The target is a bacterial response regulatory domain-containing protein.

Target sequence: MTTALIVEDSLTDRNLLTSYLQKAGMTVKTAQSCEEALNIIQQMSLDVVFLDVVLPGQSGFEFCRDLKTNEDTRAIPIIICSTKDTEADKLWGSMLGADAYLTKPVDQQLLTQTVEQLIP

Starting nanobody, numbered sequentially along the chain: QVQLQESGGGLVQAGGSLRLSCAASGYSISDLIMAWYRQAPGKEREFVAAIYSEDVTKYADSVKGRFTISRDNAKNTVYLQMNSLKPEDTAVYYCAAHEYKSPDNPDYWGQGTQVTVSS

In silico complex, binder last:
């Protein structure tokens, strides 16, 4: 059983991603902020994190960096999901340790392919 | 607001070296991702190199092994050491910065410095 965490403050976007991931057979947890996400990460084992970079409070780019520099969390695959869609934005994600970058609106087939590549 | 000023461009013969500098103001480069891009006449701007920390760098395949990105936090300056230059390296080189700690994640760009490599 594969468990995903969605970190997204938009209800619409959270519901859309939840629907896609559940249809792909995943158990889904959600967080609306990086602080809430960190509490969940500390309490359970996750197979992947979907992370919006535009969040209230802490930036999702900064949160990605924090997770990837901590030995307890660096192994968790992180997929950025964002409206920021330039090649530079994707470079920034990659430099901070993101394993993949999906632009909004999220394509269901691309999301499924991305998850299959990152999670065996 | 981050402001970026490139310097060190010029004319150099093929096989030569140049060192570009990008001085930042308004923010510490230790809190930024710094990158170099270049744009040749009639071409799209392309990625050259980026640095997040001394251990986290990335290079375009076309420059790997010839160019080195580095930074000096005390001078708030990022560098691009360009060795074994080729005529195809001729371009305007732009410094870029990403403020990843800001919720809005803004990008900043310098005005560019010309590098011309003659055969």
């Amino acid at each position: 059983m594969t468990t995903a965490l969605i970190v997204e403050d938009s209800l619409t976007d959270r519901n859309l991603l939840t629907s896609y991931l559940q249809k792909a057979g995943m158990t889904v947890k959600t967080a609306q902020s990086c602080e809430e996400a960190l509490n969940i990460i500390q309490q359970m084992s996750l197979d992947v994190v979907f992370l919006d970079v535009v969040l209230p409070g802490q930036s999702g780019f900064e949160f990605c960096r924090d997770l990837k520099t901590n030995e307890d969390t660096r192994a968790i695959p992180i997929i950025i999901c964002s409206t920021k869609d330039t090649e530079a934005d994707k470079l920034w994600g990659s430099m901070l340790g993101a394993d993949a970058y999906l632009t909004k609106p999220v394509d269901q087939q691309l999301l499924t392919q991305t998850v299959e590549q990152l999670i065996p | 607001q981050v402001q970026l000023q490139e310097s060190g461009g010029g004319l150099v013969q093929a096989g030569g070296s140049l060192r570009l500098s990008c001085a930042a103001s308004g923010y510490s480069i230790s809190d930024l991702i710094m990158a170099w891009y270049r744009q040749a006449p009639g071409k799209e701007r392309e990625f050259v190199a980026a640095i997040y920390s001394e251990d986290v760098t990335k290079y375009a395949d076309s420059v790997k092994g010839r160019f080195t990105i580095s930074r000096d936090n005390a001078k708030n300056t990022v560098y691009l050491q360009m060795n074994s230059l080729k005529p195809e390296d001729t371009a305007v080189y732009y410094c870029a910065a990403h403020e990843y700690k800001s919720p809005d994640n803004p990008d900043y760009w310098g005005q560019g410095t010309q590098v011309t490599v003659s055969s």

None of these binders has been made or tested; all structures and binding effects are predictions.

## Round 1: Two neighbours in CDR2

The first variant is Tyr52Asn+Ser53Asp. The binder's Tyr52 hydrogen-bonds to target Arg65 and rests against both it and Leu96, while Ser53 has no steady partner.

Given these changes, the variant is expected to surpass the starting design in binding, and it becomes the incumbent. Asn52 hydrogen-bonds to the backbone of target Met95. Asp53 forms a salt bridge with target Arg65, as does the binder's unchanged Glu54. Two acids meeting one positive side chain plausibly explain the gain.

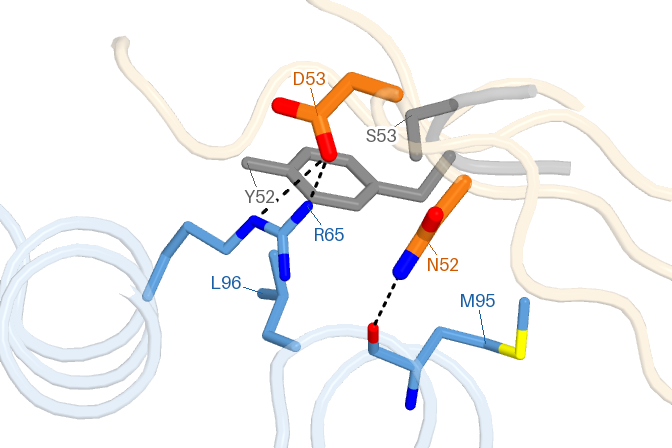
Tyr52Asn+Ser53Asp beside target Arg65, Met95 and Leu96, with old side chains gray, new ones orange and target residues blue. Only one of the repeated predictions is pictured each time, with dashes for its possible hydrogen bonds; the text follows the consensus of the predictions, so the two can differ.

## Round 2: Serine and glycine

Ala50Ser+Pro103Gly alters an alanine lying against target Leu91 and Met95, and a CDR3 proline that grazes target Gly57 and Ser59.

The prediction calls binding greatly weakened relative to the incumbent. No reliable bound arrangement emerges. A hydroxyl may be unwelcome among greasy side chains, or glycine may loosen the loop.

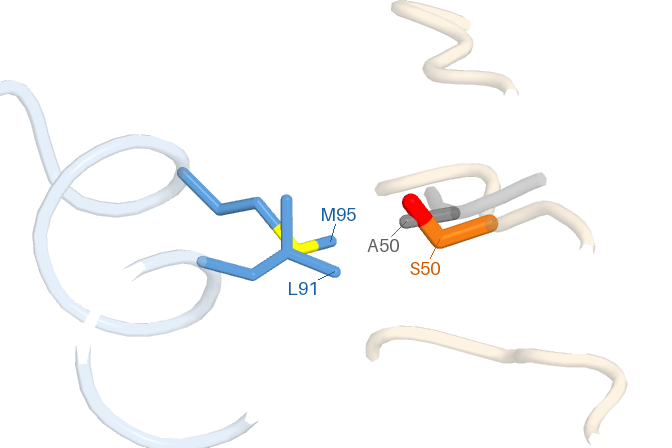
Ala50Ser beside target Leu91 and Met95.

## Round 3: Hydrophobic swaps

Next comes Ile33Phe+Ile51Leu+His98Leu+Tyr100Phe. In CDR1, Ile33 touches target Trp92, Met95 and Leu96, while CDR2's Ile51 only brushes Met95. His98 meets target Phe61 and hydrogen-bonds to Trp92. Tyr100 lies against target Phe61, Glu62, Arg65 and Leu96, its backbone bonded to Ser59.

This combination is predicted to be affinity-reducing. The replacements keep most of their partners, but Leu98 cannot hydrogen-bond to target Trp92, and binder Asn52 loses its bond to target Met95. The bulkier Phe33 may disturb the fit, though no change is isolated.

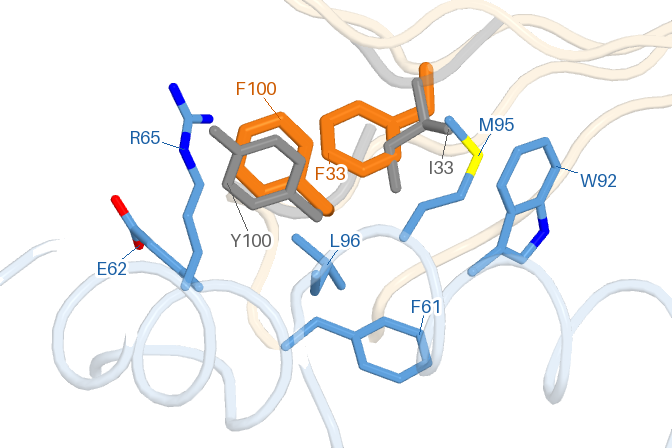
Tyr100Phe and Ile33Phe among target Phe61, Arg65, Trp92, Met95 and Leu96.

## Round 4: One acid in, one out

In Ala35Asp+Asp104Phe, the original alanine sits against target Trp92, and the original aspartate hardly reaches target Lys84.

The expected consequence is severely weakened binding, with no convincing complex. Burying Asp35 against a tryptophan is the likelier cause, since a charge pays heavily for leaving water without a partner.

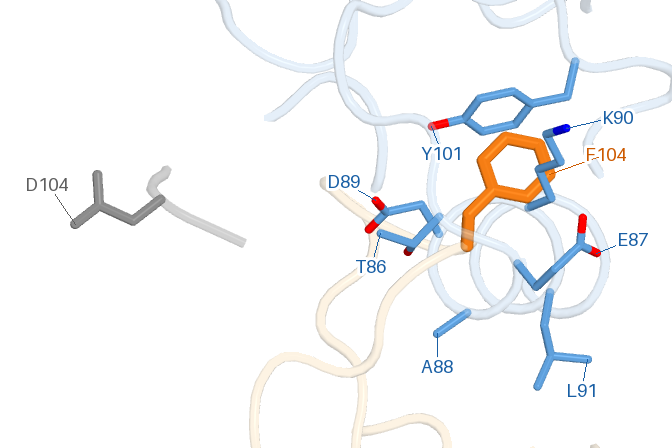
Asp104Phe, with the variant overlaid on the earlier pose, near target Glu87, Ala88, Asp89 and Leu91.

## Round 5: One carbon each way

Ile33Val+Asp107Glu shortens one side chain and lengthens another. Ile33 contacts target Trp92, Met95 and Leu96. Asp107 touches and hydrogen-bonds to target Trp92, near the like-charged Asp89.

This variant is predicted to be a stronger binder than the incumbent and replaces it. Val33 keeps the same partners. Glu107 retains the hydrogen bond but no longer presses against target Trp92, and binder His98 loses its bond to that ring. The contacts do not readily explain the gain.

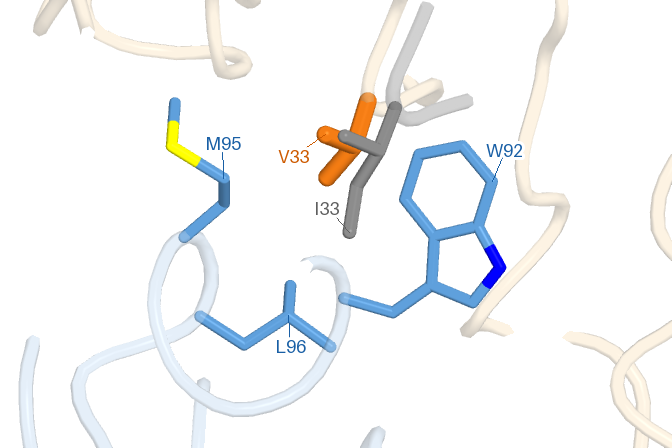
Ile33Val against target Trp92, Met95 and Leu96.

## Round 6: A pair of arginines

The changes are Asp53Arg+His98Gln+Tyr100Arg+Glu107Asp. Asp53 pairs with target Arg65, and His98 leans on target Phe61 and Trp92. Tyr100 covers target Glu62, Arg65 and Leu96, while Glu107 bonds to target Trp92.

With these changes, the variant is expected to fall far short of the incumbent in binding. It finds no dependable placement. Both new arginines replace partners of target Arg65, so repulsion is a reasonable suspect.

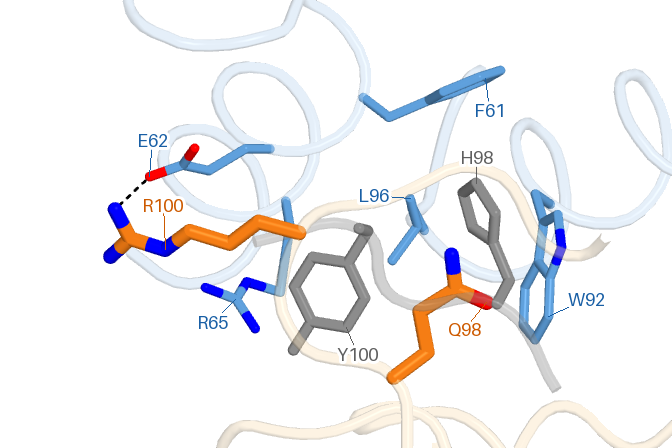
Tyr100Arg and His98Gln with target Phe61, Glu62, Arg65, Trp92 and Leu96.

## Round 7: Charges in two loops

Asp53Arg+Lys101Arg+Ser102His+Glu107Asp again alters the acids that engage target Arg65 and Trp92. Lys101 touches target Glu62, and Ser102 skims target Ser59.

The computed verdict is weakened binding relative to the incumbent. Arg101 gains a salt bridge to target Glu62, and Asp107 keeps the bond to target Trp92. However, both new arginines sit near target Arg65, and trading attraction for repulsion there probably outweighs the new bridge.

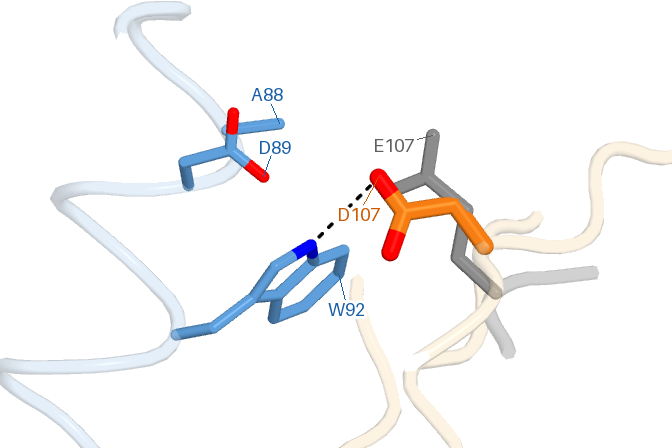
Glu107Asp near target Ala88, Asp89 and Trp92.

## Round 8: Glutamine and valine

Ile51Gln+Ala96Val changes a residue in marginal contact with target Met95 and an alanine that rests on target Trp92.

The pair is predicted to be roughly affinity-neutral, so the incumbent stays. Gln51 remains peripheral and Val96 still meets the tryptophan, suggesting room for a little extra bulk but no clear reward.

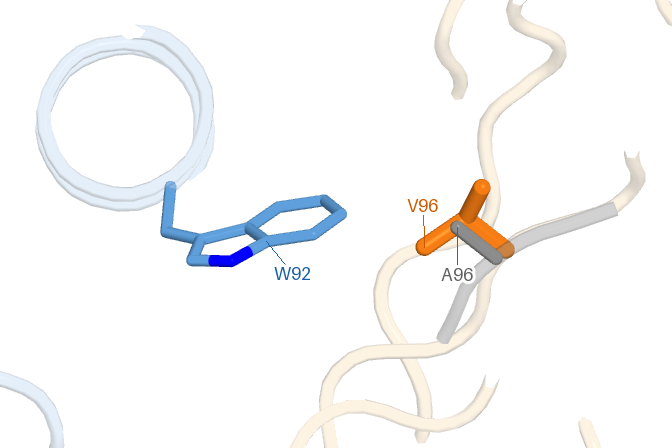
Ala96Val against target Trp92.

## Round 9: Two lysines

Lys58Ala+Lys101Asn replaces lysines that lie against target Met95 and Glu62, respectively.

The modelled consequence is much weaker binding. The nanobody shifts: Ala58 scarcely reaches the target, and the Asn101 backbone bonds to target Trp92. Binder Val33 loses target Leu96, while binder Tyr37 and Ala50 lose target Leu91. Lysine's long carbon chain can act as packing material, and one or both may help hold the original orientation.

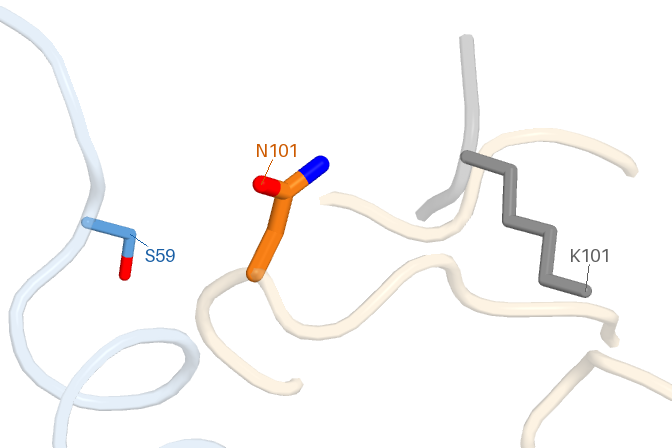
Lys101Asn and target Ser59, with the old binder overlaid on the new pose.

## Round 10: Smaller side chains

In Asp53Ser+Tyr100Phe+Ser102Gly+Pro103Ala, the outgoing aspartate pairs with target Arg65, and the tyrosine contacts target Glu62, Arg65 and Leu96. The serine and proline lightly brush the target loop around Ser59.

This variant is predicted to be a far weaker binder than the incumbent, and its position on the target is uncertain. Losing a salt bridge while making CDR3 more flexible could account for that.

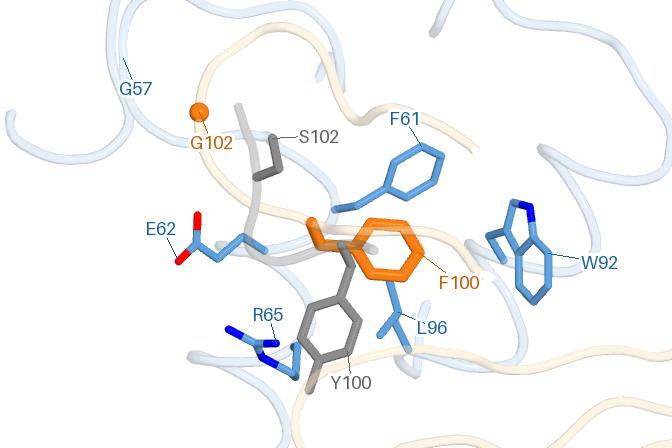
Tyr100Phe and Ser102Gly near target Gly57, Phe61, Glu62, Arg65 and Leu96.

## Round 11: Along CDR3

His98Leu+Tyr100Phe+Pro103Arg+Asp104Tyr stays within one loop. His98 contacts target Phe61 and Trp92, and Tyr100 contacts target Glu62, Arg65 and Leu96. Pro103 grazes target Gly57 and Ser59, while Asp104 has no consistent partner.

Given this set, the variant is expected to bind better than the incumbent and is carried forward. Leu98 keeps both aromatic partners, and Phe100 keeps target Arg65 and Leu96. Arg103 and Tyr104 make little or no contact.

Histidine had already lost its hydrogen bond, so leucine may suit those rings better, although no single change can claim the credit. Leu98 and Phe100 also appeared in round 3, which adds to the suspicion of Phe33 there.

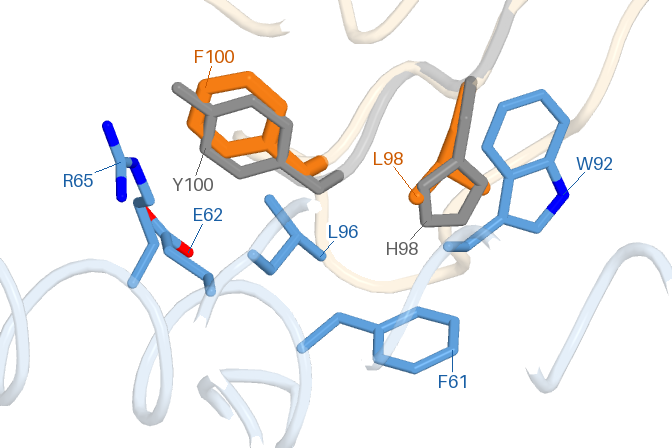
Tyr100Phe and His98Leu with target Phe61, Glu62, Arg65, Trp92 and Leu96.

## Round 12: Positions 98 and 100

Leu98Arg+Phe100Tyr changes the leucine against target Phe61 and Trp92, and the phenylalanine against target Arg65 and Leu96.

The prediction calls binding sharply weakened relative to the incumbent. Arg98 gains a salt bridge to target Asp89, but loses target Phe61 and approaches the target's positive Lys84. Tyr100 regains target Glu62. Since earlier incumbents carried that tyrosine, the likelier problem is arginine's charge in a hydrophobic spot.

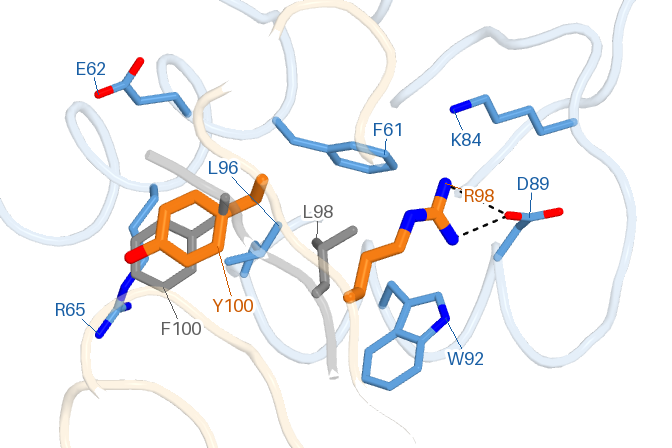
Phe100Tyr and Leu98Arg among target Phe61, Glu62, Arg65, Lys84, Asp89 and Trp92.

## Round 13: The edges of CDR2

Ile51Tyr+Val56Ala replaces two residues that only just reach target Met95.

The pair is computed to be affinity-reducing. Both replacements remain peripheral, yet binder Asp53 and Glu54 lose their salt bridges to target Arg65. These flanking positions may help shape the loop that presents the acids.

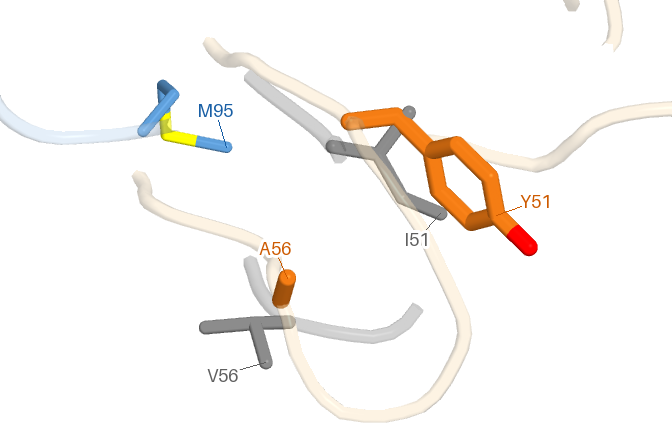
Ile51Tyr+Val56Ala near target Met95.

## Round 14: Larger side chains

Ala96Ile+Ser102Phe enlarges the alanine on target Trp92 and a serine that skims target Ser59 and Glu62.

The predicted consequence is a large loss of binding strength. Ile96 still touches the tryptophan, now joined by packing from binder Glu107, while Phe102 finds no steady partner. The contacts offer no clear cause. Isoleucine may exceed the space that accommodated valine, or phenylalanine may distort the loop.

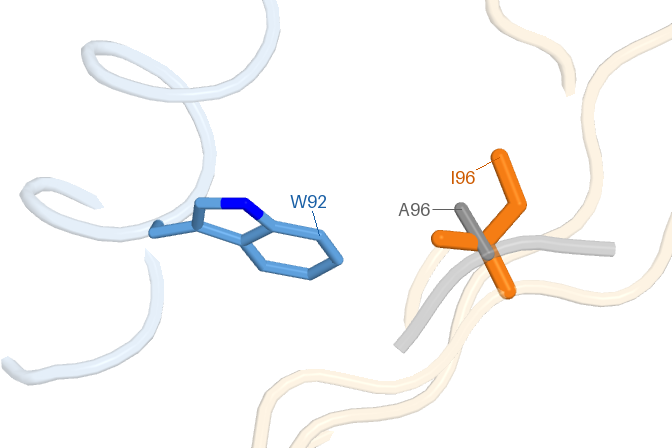
Ala96Ile against target Trp92.

## Round 15: Redistributing charge

The changes are Asn52Glu+Lys101Thr+Arg103Leu+Glu107Asp. Asn52 bonds to the backbone of target Met95, and Glu107 to target Trp92. Lys101 now only brushes target Glu62, as Arg103 does target Gly57 and Ser59.

This variant is expected to be a much weaker binder than the incumbent, with no trustworthy bound structure. Glutamate cannot donate a hydrogen bond as asparagine does, which may matter, but the other changes could contribute.

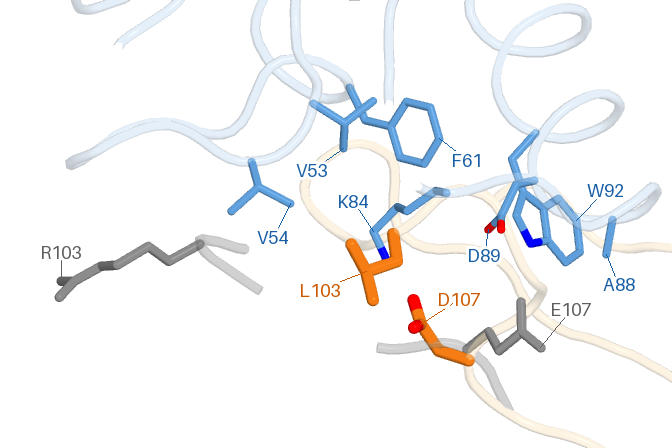
Arg103Leu and Glu107Asp, with the variant overlaid on the earlier pose, near target Phe61, Lys84, Asp89 and Trp92.

## Round 16: Two glycines

Glu54Gly+Asn105Gly removes two side chains. Glu54 forms a salt bridge with target Arg65, while Asn105 hydrogen-bonds to target Ser59 and rests on Phe61.

Given both glycines, the variant is expected to fall short of the incumbent in binding. Gly54 hardly reaches the arginine. New backbone hydrogen bonds appear, including Gly105 to target Lys84 and binder Phe100 to target Ser59, but they apparently cannot offset the lost side chains and added flexibility.

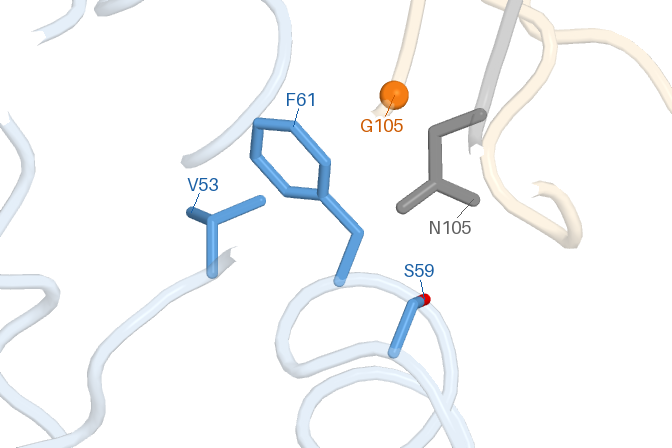
Asn105Gly near target Val53, Ser59 and Phe61.

## What the predictions favor

The best design comes from round 11 and is predicted to bind far better than the start. It carries Ile33Val+Tyr52Asn+Ser53Asp+His98Leu+Tyr100Phe+Pro103Arg+Asp104Tyr+Asp107Glu.

Final sequence: QVQLQESGGGLVQAGGSLRLSCAASGYSISDLVMAWYRQAPGKEREFVAAINDEDVTKYADSVKGRFTISRDNAKNTVYLQMNSLKPEDTAVYYCAALEFKSRYNPEYWGQGTQVTVSS

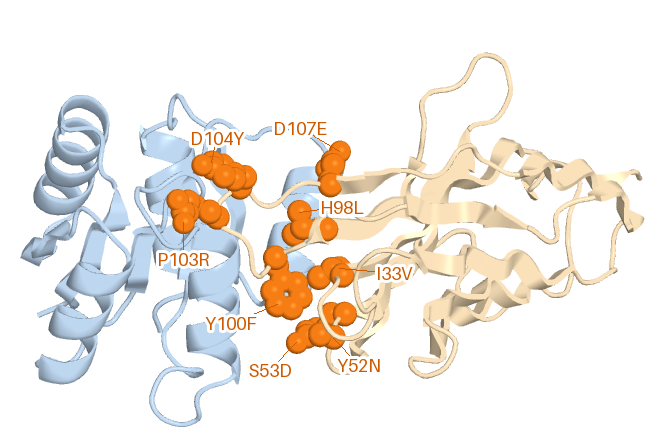
The final complex, with the target pale blue, the binder pale orange and side chains that differ from the start as orange spheres.

The predictions favor a close-fitting nonpolar surface over the target's Phe61, Leu91, Trp92, Met95 and Leu96. The binder supplies small residues at Val33, Ala35, Ala50 and Ala96, larger ones at Leu98 and Phe100, the framework rings of Tyr37 and Phe47, and the long chain of Lys58.

Around that patch, they favor specific polar partners: acids at binder positions 53 and 54 for target Arg65, Asn52 for the backbone of target Met95, Asn105 for target Ser59, and Glu107 for target Trp92.

Because the changes came in groups, the cautions are inferences. The predictions argue against positive charge near target Arg65, charged or polar replacements at binder positions 35 and 50, arginine at 98, and much extra bulk at 33 or 96. They also discourage new glycines and other changes that could unsettle the loops, even at positions that hardly meet the target.